Side-chain changes in an antibody Fv against a bacterial pleckstrin homology domain

The target is a pleckstrin homology domain-containing protein from Bacillota: MGRKVLFTEEALILKLTGALSLFALKKEIRIPYKAIEDAFVGYFKAPMWMLKMPGTAIPLLNIYEGTFRYRKEWYFLSYEHKVPLVNLELDGSQKYKHIIFEMQNPQEILDELSKRL

The starting design is an antibody Fv: VH: DVQLQESGPSLVKPSQTLSLTCSVTGDSKSASRISWIRKFPGNRLEYMGFVTYSGLRQYNPSLKSRISITRDTSKNQYYLDLNSVTTEDTATYYCANSGFDYWGQGTLVTVSA VL: DIVLTQSPATLSVTPGNSVSLSCRASQSVSNSLHWYQQKSHESPRLLIKYASKLESGIPSRFSGSGSGTDFTLSINSVETEDFGMYFCQQKLQEPTTFGGGTKLEIK

Co-folded model of the target and the binder:
């Protein structure tokens, strides 16, 4: 159950398993390294006007899973705690402009990713 | 390529609000997030915060109660407001893109009575 | 916040000699450590990204090494245009932070 990250030769693959894939209505996201403009570990607070398209949002519990639209940009969110998250900002070549997800060791994800950037 | 240029007053009195503009020209897609950075006398650099194209903001906690970074998408301009300034806010202010590979030329702001 | 400590604060060198500048992080930043040059009256210029990747257009006499907490910028055979300030930056964790800088000056 949870989120798993795979590093391929050309892309980072975020896989969702178990209940998370159902809440997000998505099993995986492929993120080409060349599409990544910025990557960092930091907090994220979803704005009130964010639309689900499709996804699960339970704001009182800080649960966000799936595809969201905000001010003409697409977000993929996958988190359920108020903790530092992996934040990926993409270059506009992909559907999502922002991909933000929770991992137990988000800094380790950034460490591995930086080798490929 | 993208070009960034800071503008605003060079002199601000203590307790007032410092207001600066970053104008972005060229390939606007590569400037989807704009950061503000300042350099103090003595050459210390401080990251201040950013705003994204969609208007989401993150601020350095050291400035959180005093700083506001906003954007006007129709003008492709980004704004920095720093409230309640003191002489310690005297610095050269820069804007930069998300990769920090494009910076404006900088504008010196002096805070003096 | 992750503190970056640069040493020495000032480095005097005769052109033609080689130098090394140090940046130490208060906690590991892996290789998410970047180097900038800033000459008088100019904006910072990105030299090295991810500890060791030379930015396009930067002379090959510049090189970077290190990972984790200890990083080095090396300049082989310093040229007169190399004098100025050098800053390191970590971008692993928000807020991004800069070192205090090393001034490279003519001896």
């Amino acid at each position: 159950m949870g989120r798993k990250v795979l590093f391929t030769e050309e892309a980072l693959i975020l896989k969702l398993t178990g209940a998370l894939s159902l809440f997000a209505l998505k099993k995986e996201i492929r993120i080409p390294y060349k599409a990544i403009e910025d990557a960092f570990v930091g907090y994220f607070k979803a704005p009130m006007w964010m639309l689900k398209m499709p996804g699960t949002a339970i704001p009182l519990l800080n649960i966000y899973e799936g595809t969201f639209r905000y001010r003409k940009e697409w977000y993929f969110l996958s988190y359920e705690h108020k903790v530092p998250l992996v934040n990926l900002e993409l270059d506009g070549s992909q559907k999502y402009k922002h991909i933000i997800f929770e991992m137990q060791n988000p800094q380790e994800i950034l460490d591995e990713l930086s080798k490929r950037l | 390529d993208v070009q960034l240029q800071e503008s605003g007053p060079s002199l601000v009195k203590p307790s007032q609000t410092l207001s600066l503009t970053c104008s972005v020209t060229g390939d606007s897609k590569s400037a989807s997030r704009i950061s503000w950075i300042r350099k103090f006398p003595g050459n210390r650099l401080e990251y201040m915060g950013f705003v994204t194209y969609s208007g989401l903001r993150q601020y350095n906690p050291s400035l959180k109660s005093r700083i506001s970074i906003t954007r006007d998408t129709s003008k492709n301009q980004y704004y920095l407001d720093l409230n309640s300034v003191t002489t310690e806010d005297t610095a050269t202010y820069y804007c930069a893109n998300s990769g920090f590979d494009y910076w404006g030329q900088g504008t010196l702001v002096t805070v003096s009575a | 916040d992750i503190v970056l400590t640069q040493s020495p604060a000032t480095l005097s060198v005769t052109p033609g000699n080689s130098v090394s500048l140090s940046c130490r992080a208060s906690q590991s930043v892996s290789n998410s450590l970047h180097w900038y040059q800033q000459k008088s009256h100019e904006s910072p210029r990105l030299l090295i990204k991810y500890a060791s990747k030379l930015e396009s257009g930067i002379p090959s006499r510049f090189s970077g090494s290190g990972s984790g907490t200890d990083f080095t910028l090396s300049i082989n055979s310093v040229e007169t245009e190399d004098f100025g300030m050098y800053f390191c930056q970590q971008k692993l964790q928000e807020p991004t932070t800069f070192g205090g800088g090393t001034k490279l000056e003519i001896k």

All structures and binding outcomes here are computed predictions, not measurements. Residues are numbered sequentially along each chain, and binder residues are marked VH or VL.

VH meets the target's acidic D38 and E89 and an aromatic patch around F44, Y70 and Y75. VL hydrogen-bonds to the backbone of target V41 and lies along the C-terminal helix, from Q107 to the final residue, L117. Each round is compared with the reference, the best design so far.

1. The VH L56→M variant is predicted to keep its affinity. In CDR-H2, leucine rests against target F44, P47, Y70 and Y75, and methionine reaches the same four. This patch seems to accept either medium-sized hydrophobic side chain. The starting design remains the reference.

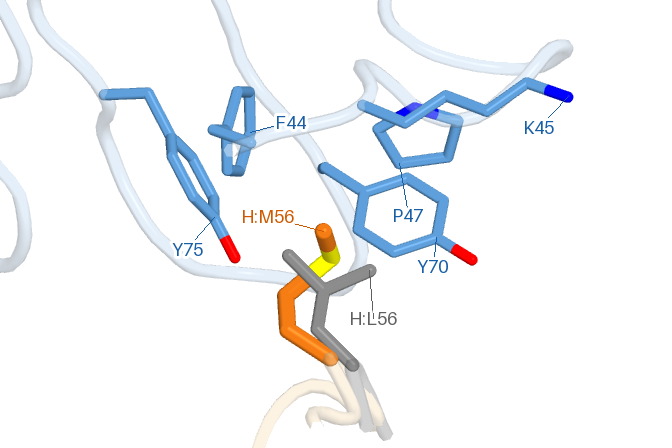
VH L56→M near target F44, P47, Y70 and Y75, with the old side chain gray, the new one orange and target residues blue. Each close-up shows one of several predicted models, with close polar atoms joined by dashes; only those that persist from model to model count as bonds in the text.

2. For VL S30→G, the prediction is affinity-enhancing. The CDR-L1 serine lies against target D111, whereas glycine only grazes D111 and S114. Its neighbours gain, however: VL S28 hydrogen-bonds to D111, and VL N31 makes a backbone hydrogen bond to S114, although VL Y50 loses touch with S114. Removing the side chain probably lets the loop settle against the helix. This becomes the reference.

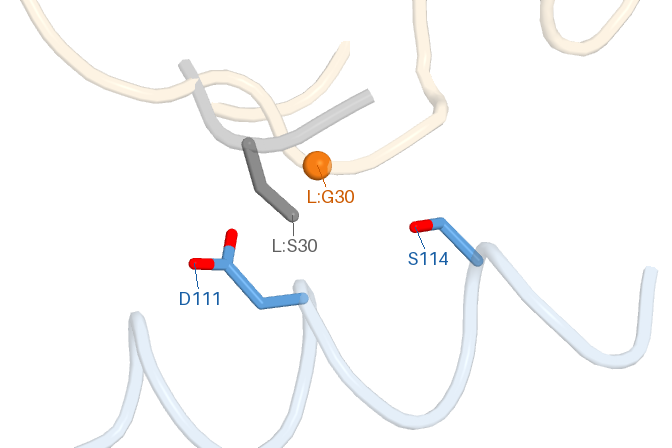
VL S30→G beside target D111 and S114.

3. Taken alone, VL Y50→G is predicted to bind far less tightly than the reference. The CDR-L2 tyrosine covers target L117, and with glycine no reliable complex is predicted. The new contacts are therefore unknown, but losing a broad ring against a leucine is a plausible cause. Tyrosine stays.

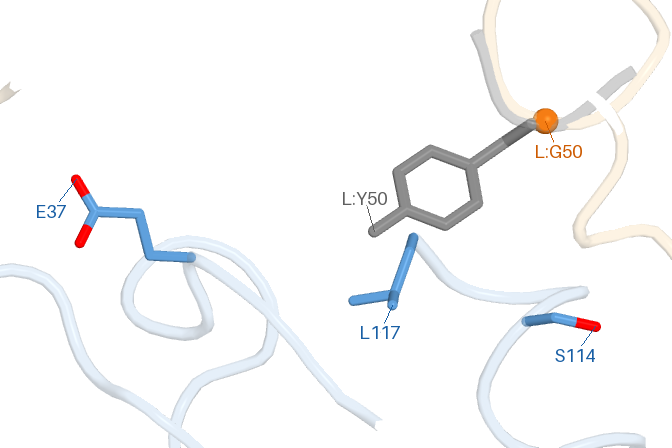
VL Y50→G with target E37, S114 and L117.

4. The VH R33→H change is predicted to hurt binding. This CDR-H1 arginine forms salt bridges with target D38 and E89. Histidine, shorter and mostly uncharged, manages only a hydrogen bond to E89, and the VL S28 bond to target D111 also goes. The acidic pair appears to need a long, positive side chain, so arginine is kept.

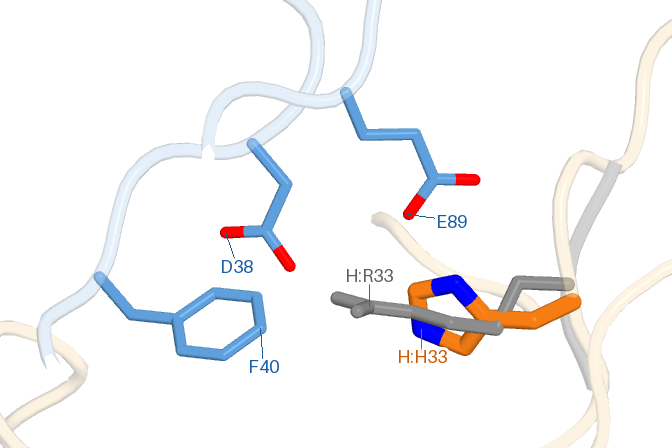
VH R33→H near target D38, F40 and E89.

5. The VH S54→N variant loses much of its predicted affinity. The CDR-H2 serine touches target Y70 and hydrogen-bonds to E73, Y75 and, through a backbone bond, R71. Asparagine keeps these partners and adds interactions with Y70 and R71, so the contacts do not explain the loss. The larger amide may strain a site sized for serine, which stays.

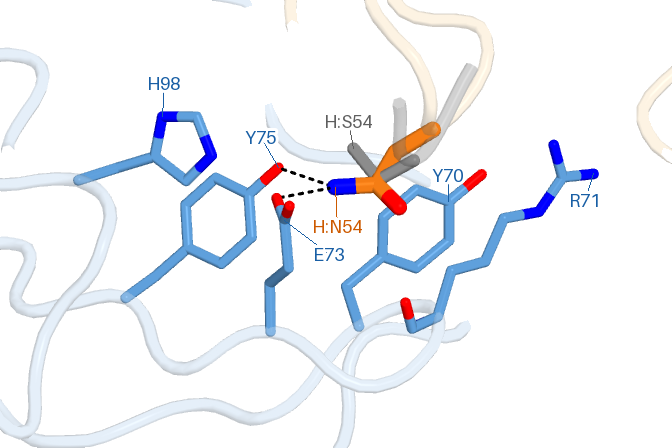
VH S54→N among target Y70, R71, E73 and Y75.

6. VL S28→W is modelled as affinity-neutral. In CDR-L1, serine's hydrogen bond to target D111 gives way to a ring lying against Q107 and D111. Elsewhere, VL N31 rearranges its hydrogen bonds, VH F50 meets target F40, and VL L92 leaves target L110. The gains and losses seem to cancel, and the reference is unchanged.

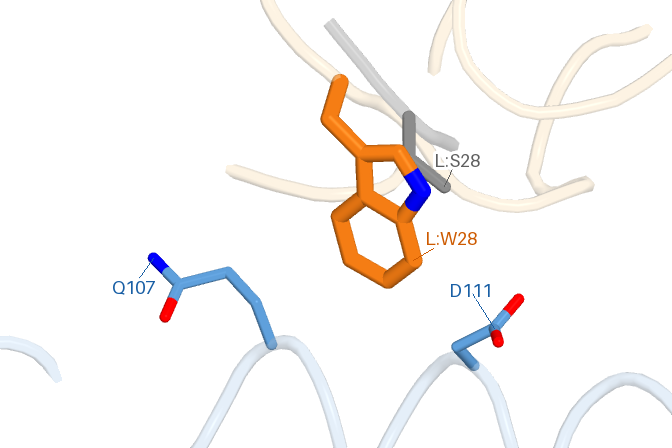
VL S28→W beside target Q107 and D111.

7. On its own, VL K53→L is expected to bind much more weakly than the reference. The CDR-L2 lysine lies along target L117 and hydrogen-bonds to its backbone. With leucine, the model cannot place the binder with confidence, so any explanation is tentative. Leucine's side chain cannot donate that bond, and lysine's charge may also suit the end of the target chain. Lysine is retained.

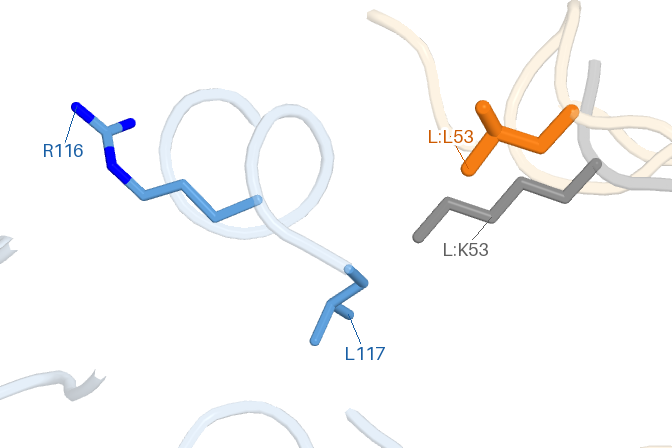
VL K53→L near target R116 and L117.

8. The VL E94→M change helps predicted binding. Both residues at this CDR-L3 position touch target F40 and share a main-chain hydrogen bond with V41. Methionine gives up a contact with G42, while VH F50 now reaches F40. A nonpolar side chain likely suits that aromatic ring better than a carboxylate, which is costly to strip of water. The change is carried forward.

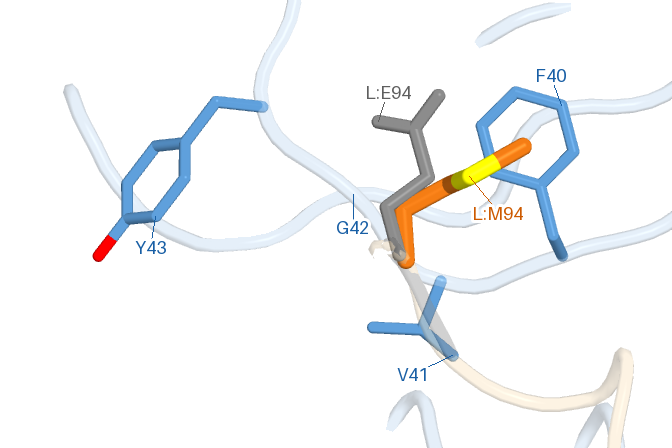
VL E94→M with target F40, V41 and G42.

9. The VH Y53→A variant keeps its computed affinity. By now this CDR-H2 tyrosine only brushes target E73, and alanine does the same. The ring apparently contributes little, despite sitting next to the sensitive VH S54. The reference stands.

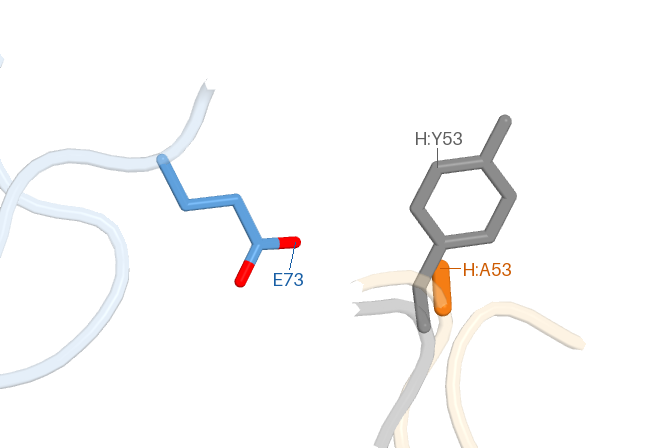
VH Y53→A near target E73.

10. For VH Q58→R, the prediction is strongly affinity-reducing. The CDR-H2 glutamine hydrogen-bonds to the backbone of target Y43. With arginine the binder docks differently, and the side chain instead bonds to the backbone of target K115 and L117 and leans on L117. The longer, charged residue may not fit the original site, and its new bonds belong to a poorer arrangement. Glutamine stays.

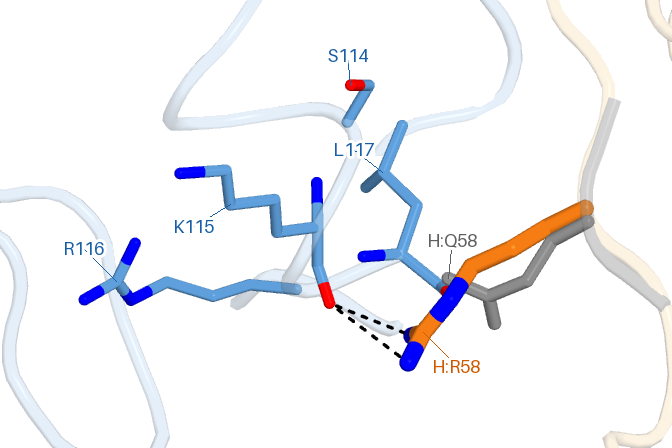
VH Q58→R near target K115 and L117, with the old binder laid onto the new pose.

11. Taken alone, VL L92→T is predicted to bind more tightly than the reference. The CDR-L3 leucine presses against target Q107, L110 and D111. Threonine trades those contacts for a hydrogen bond to Q107 and preserves the main-chain bond with V41. Two of leucine's three partners are polar, which may be why a small hydroxyl-bearing residue does better. This becomes the reference.

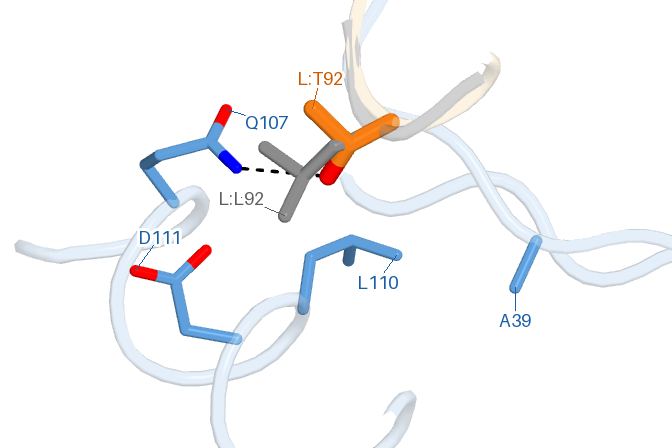
VL L92→T beside target Q107, L110 and D111.

12. The VL N31→Y change is neutral for predicted binding. Either residue in CDR-L1 makes a backbone hydrogen bond to target S114 and touches S114 and K115. The ring finds no new partner, so it probably has little to add. Asparagine is kept.

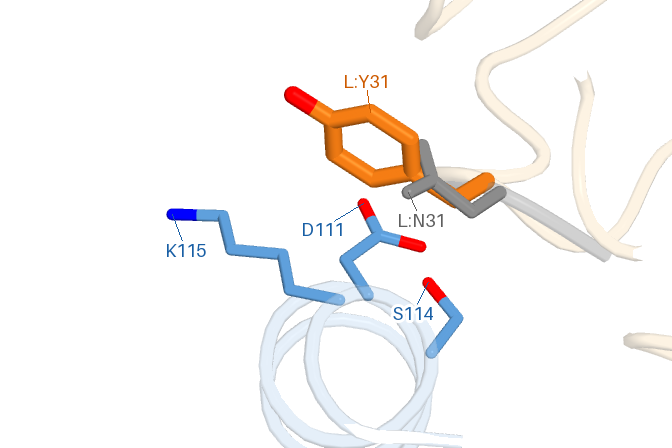
VL N31→Y with target S114 and K115.

13. The VH S32→N variant is expected to hold its affinity. The CDR-H1 serine's hydrogen bond to target E89 is lost, and asparagine only skims E37 and K97. That bond seems dispensable, perhaps because VH R33 also engages E89. The reference does not change.

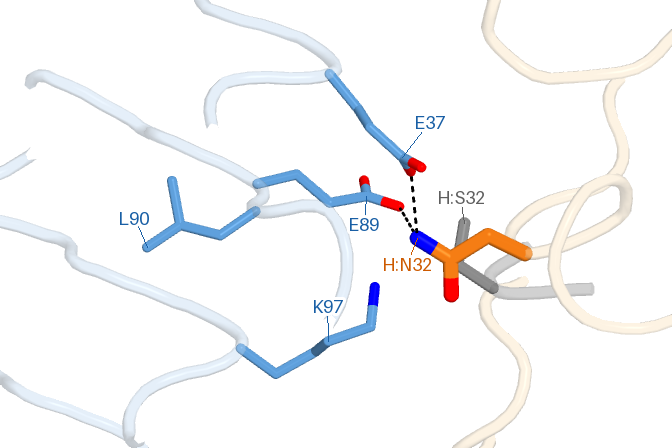
VH S32→N near target E37, E89 and K97.

14. VH S98→D is modelled as affinity-reducing. The CDR-H3 serine sits at the fringe of target E37, D38 and E89. Aspartate puts a negative charge close to E37, and VH S32 loses its bond to E89. Since round 13 tolerates losing that bond, repulsion is the likelier cause. Serine stays.

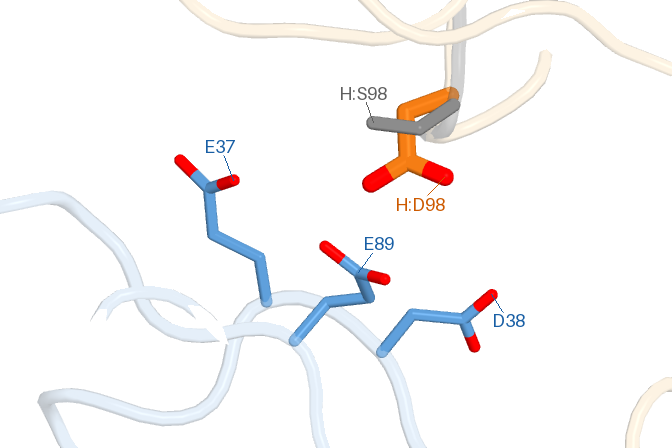
VH S98→D facing target E37, D38 and E89.

15. On its own, VL S32→Y is expected to bind far more weakly than the reference. The CDR-L1 serine hardly meets target S114, whereas tyrosine lies against L110 and S114 and hydrogen-bonds to their backbone. VL K91 also gains a salt bridge to target D38. However, VL S28 and N31 lose their hydrogen bonds to the helix, and N31 leaves target K115. The bulky ring may wedge the loop out of place, and it is not adopted.

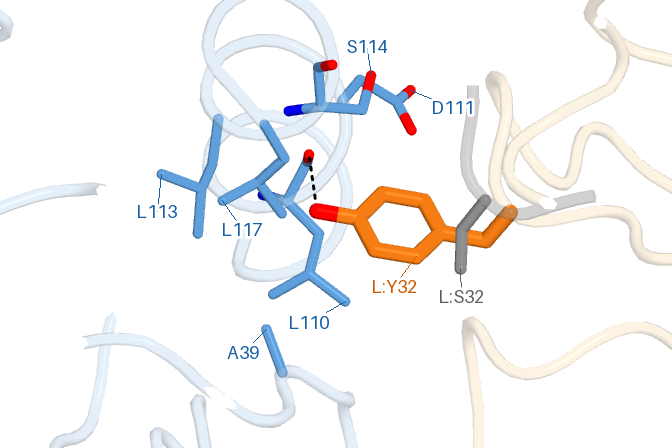
VL S32→Y with target L110, D111 and S114.

The best design combines VL S30→G + E94→M + L92→T. It is predicted to bind far better than the start, with a confidently modelled interface: VH: DVQLQESGPSLVKPSQTLSLTCSVTGDSKSASRISWIRKFPGNRLEYMGFVTYSGLRQYNPSLKSRISITRDTSKNQYYLDLNSVTTEDTATYYCANSGFDYWGQGTLVTVSA VL: DIVLTQSPATLSVTPGNSVSLSCRASQSVGNSLHWYQQKSHESPRLLIKYASKLESGIPSRFSGSGSGTDFTLSINSVETEDFGMYFCQQKTQMPTTFGGGTKLEIK

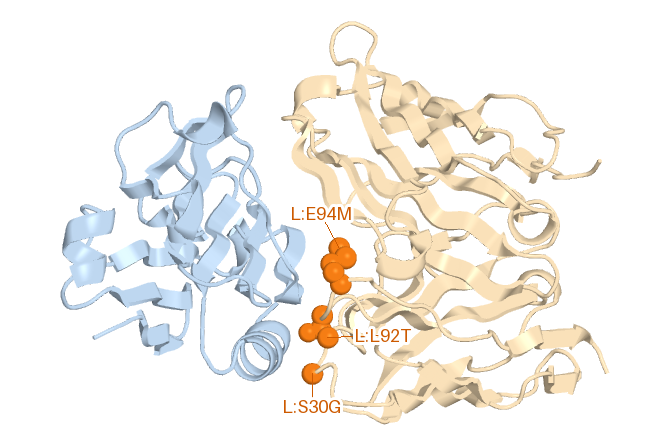
The final complex, with the target pale blue, the binder pale orange and the side chains that differ from the start as orange spheres.

On VH, the predictions favor a long positive side chain at 33 for target D38 and E89, and no negative charge at 98 beside that acidic patch. They favor a small serine at 54, leucine or methionine at 56 for the aromatic patch, and glutamine at 58 for the backbone of target Y43.

On VL, they favor tyrosine at 50 and lysine at 53 around target L117. A small polar residue at 92 suits target Q107 and a nonpolar one at 94 suits target F40, with both main chains bonded to V41. Along the helix, glycine at 30 and serine at 32 fare best.

VH 32 and 53 and VL 28 and 31 tolerate the changes tried. Added bulk at VH 54, VH 58 or VL 32 is best avoided, since it weakens predicted binding even when it makes new contacts.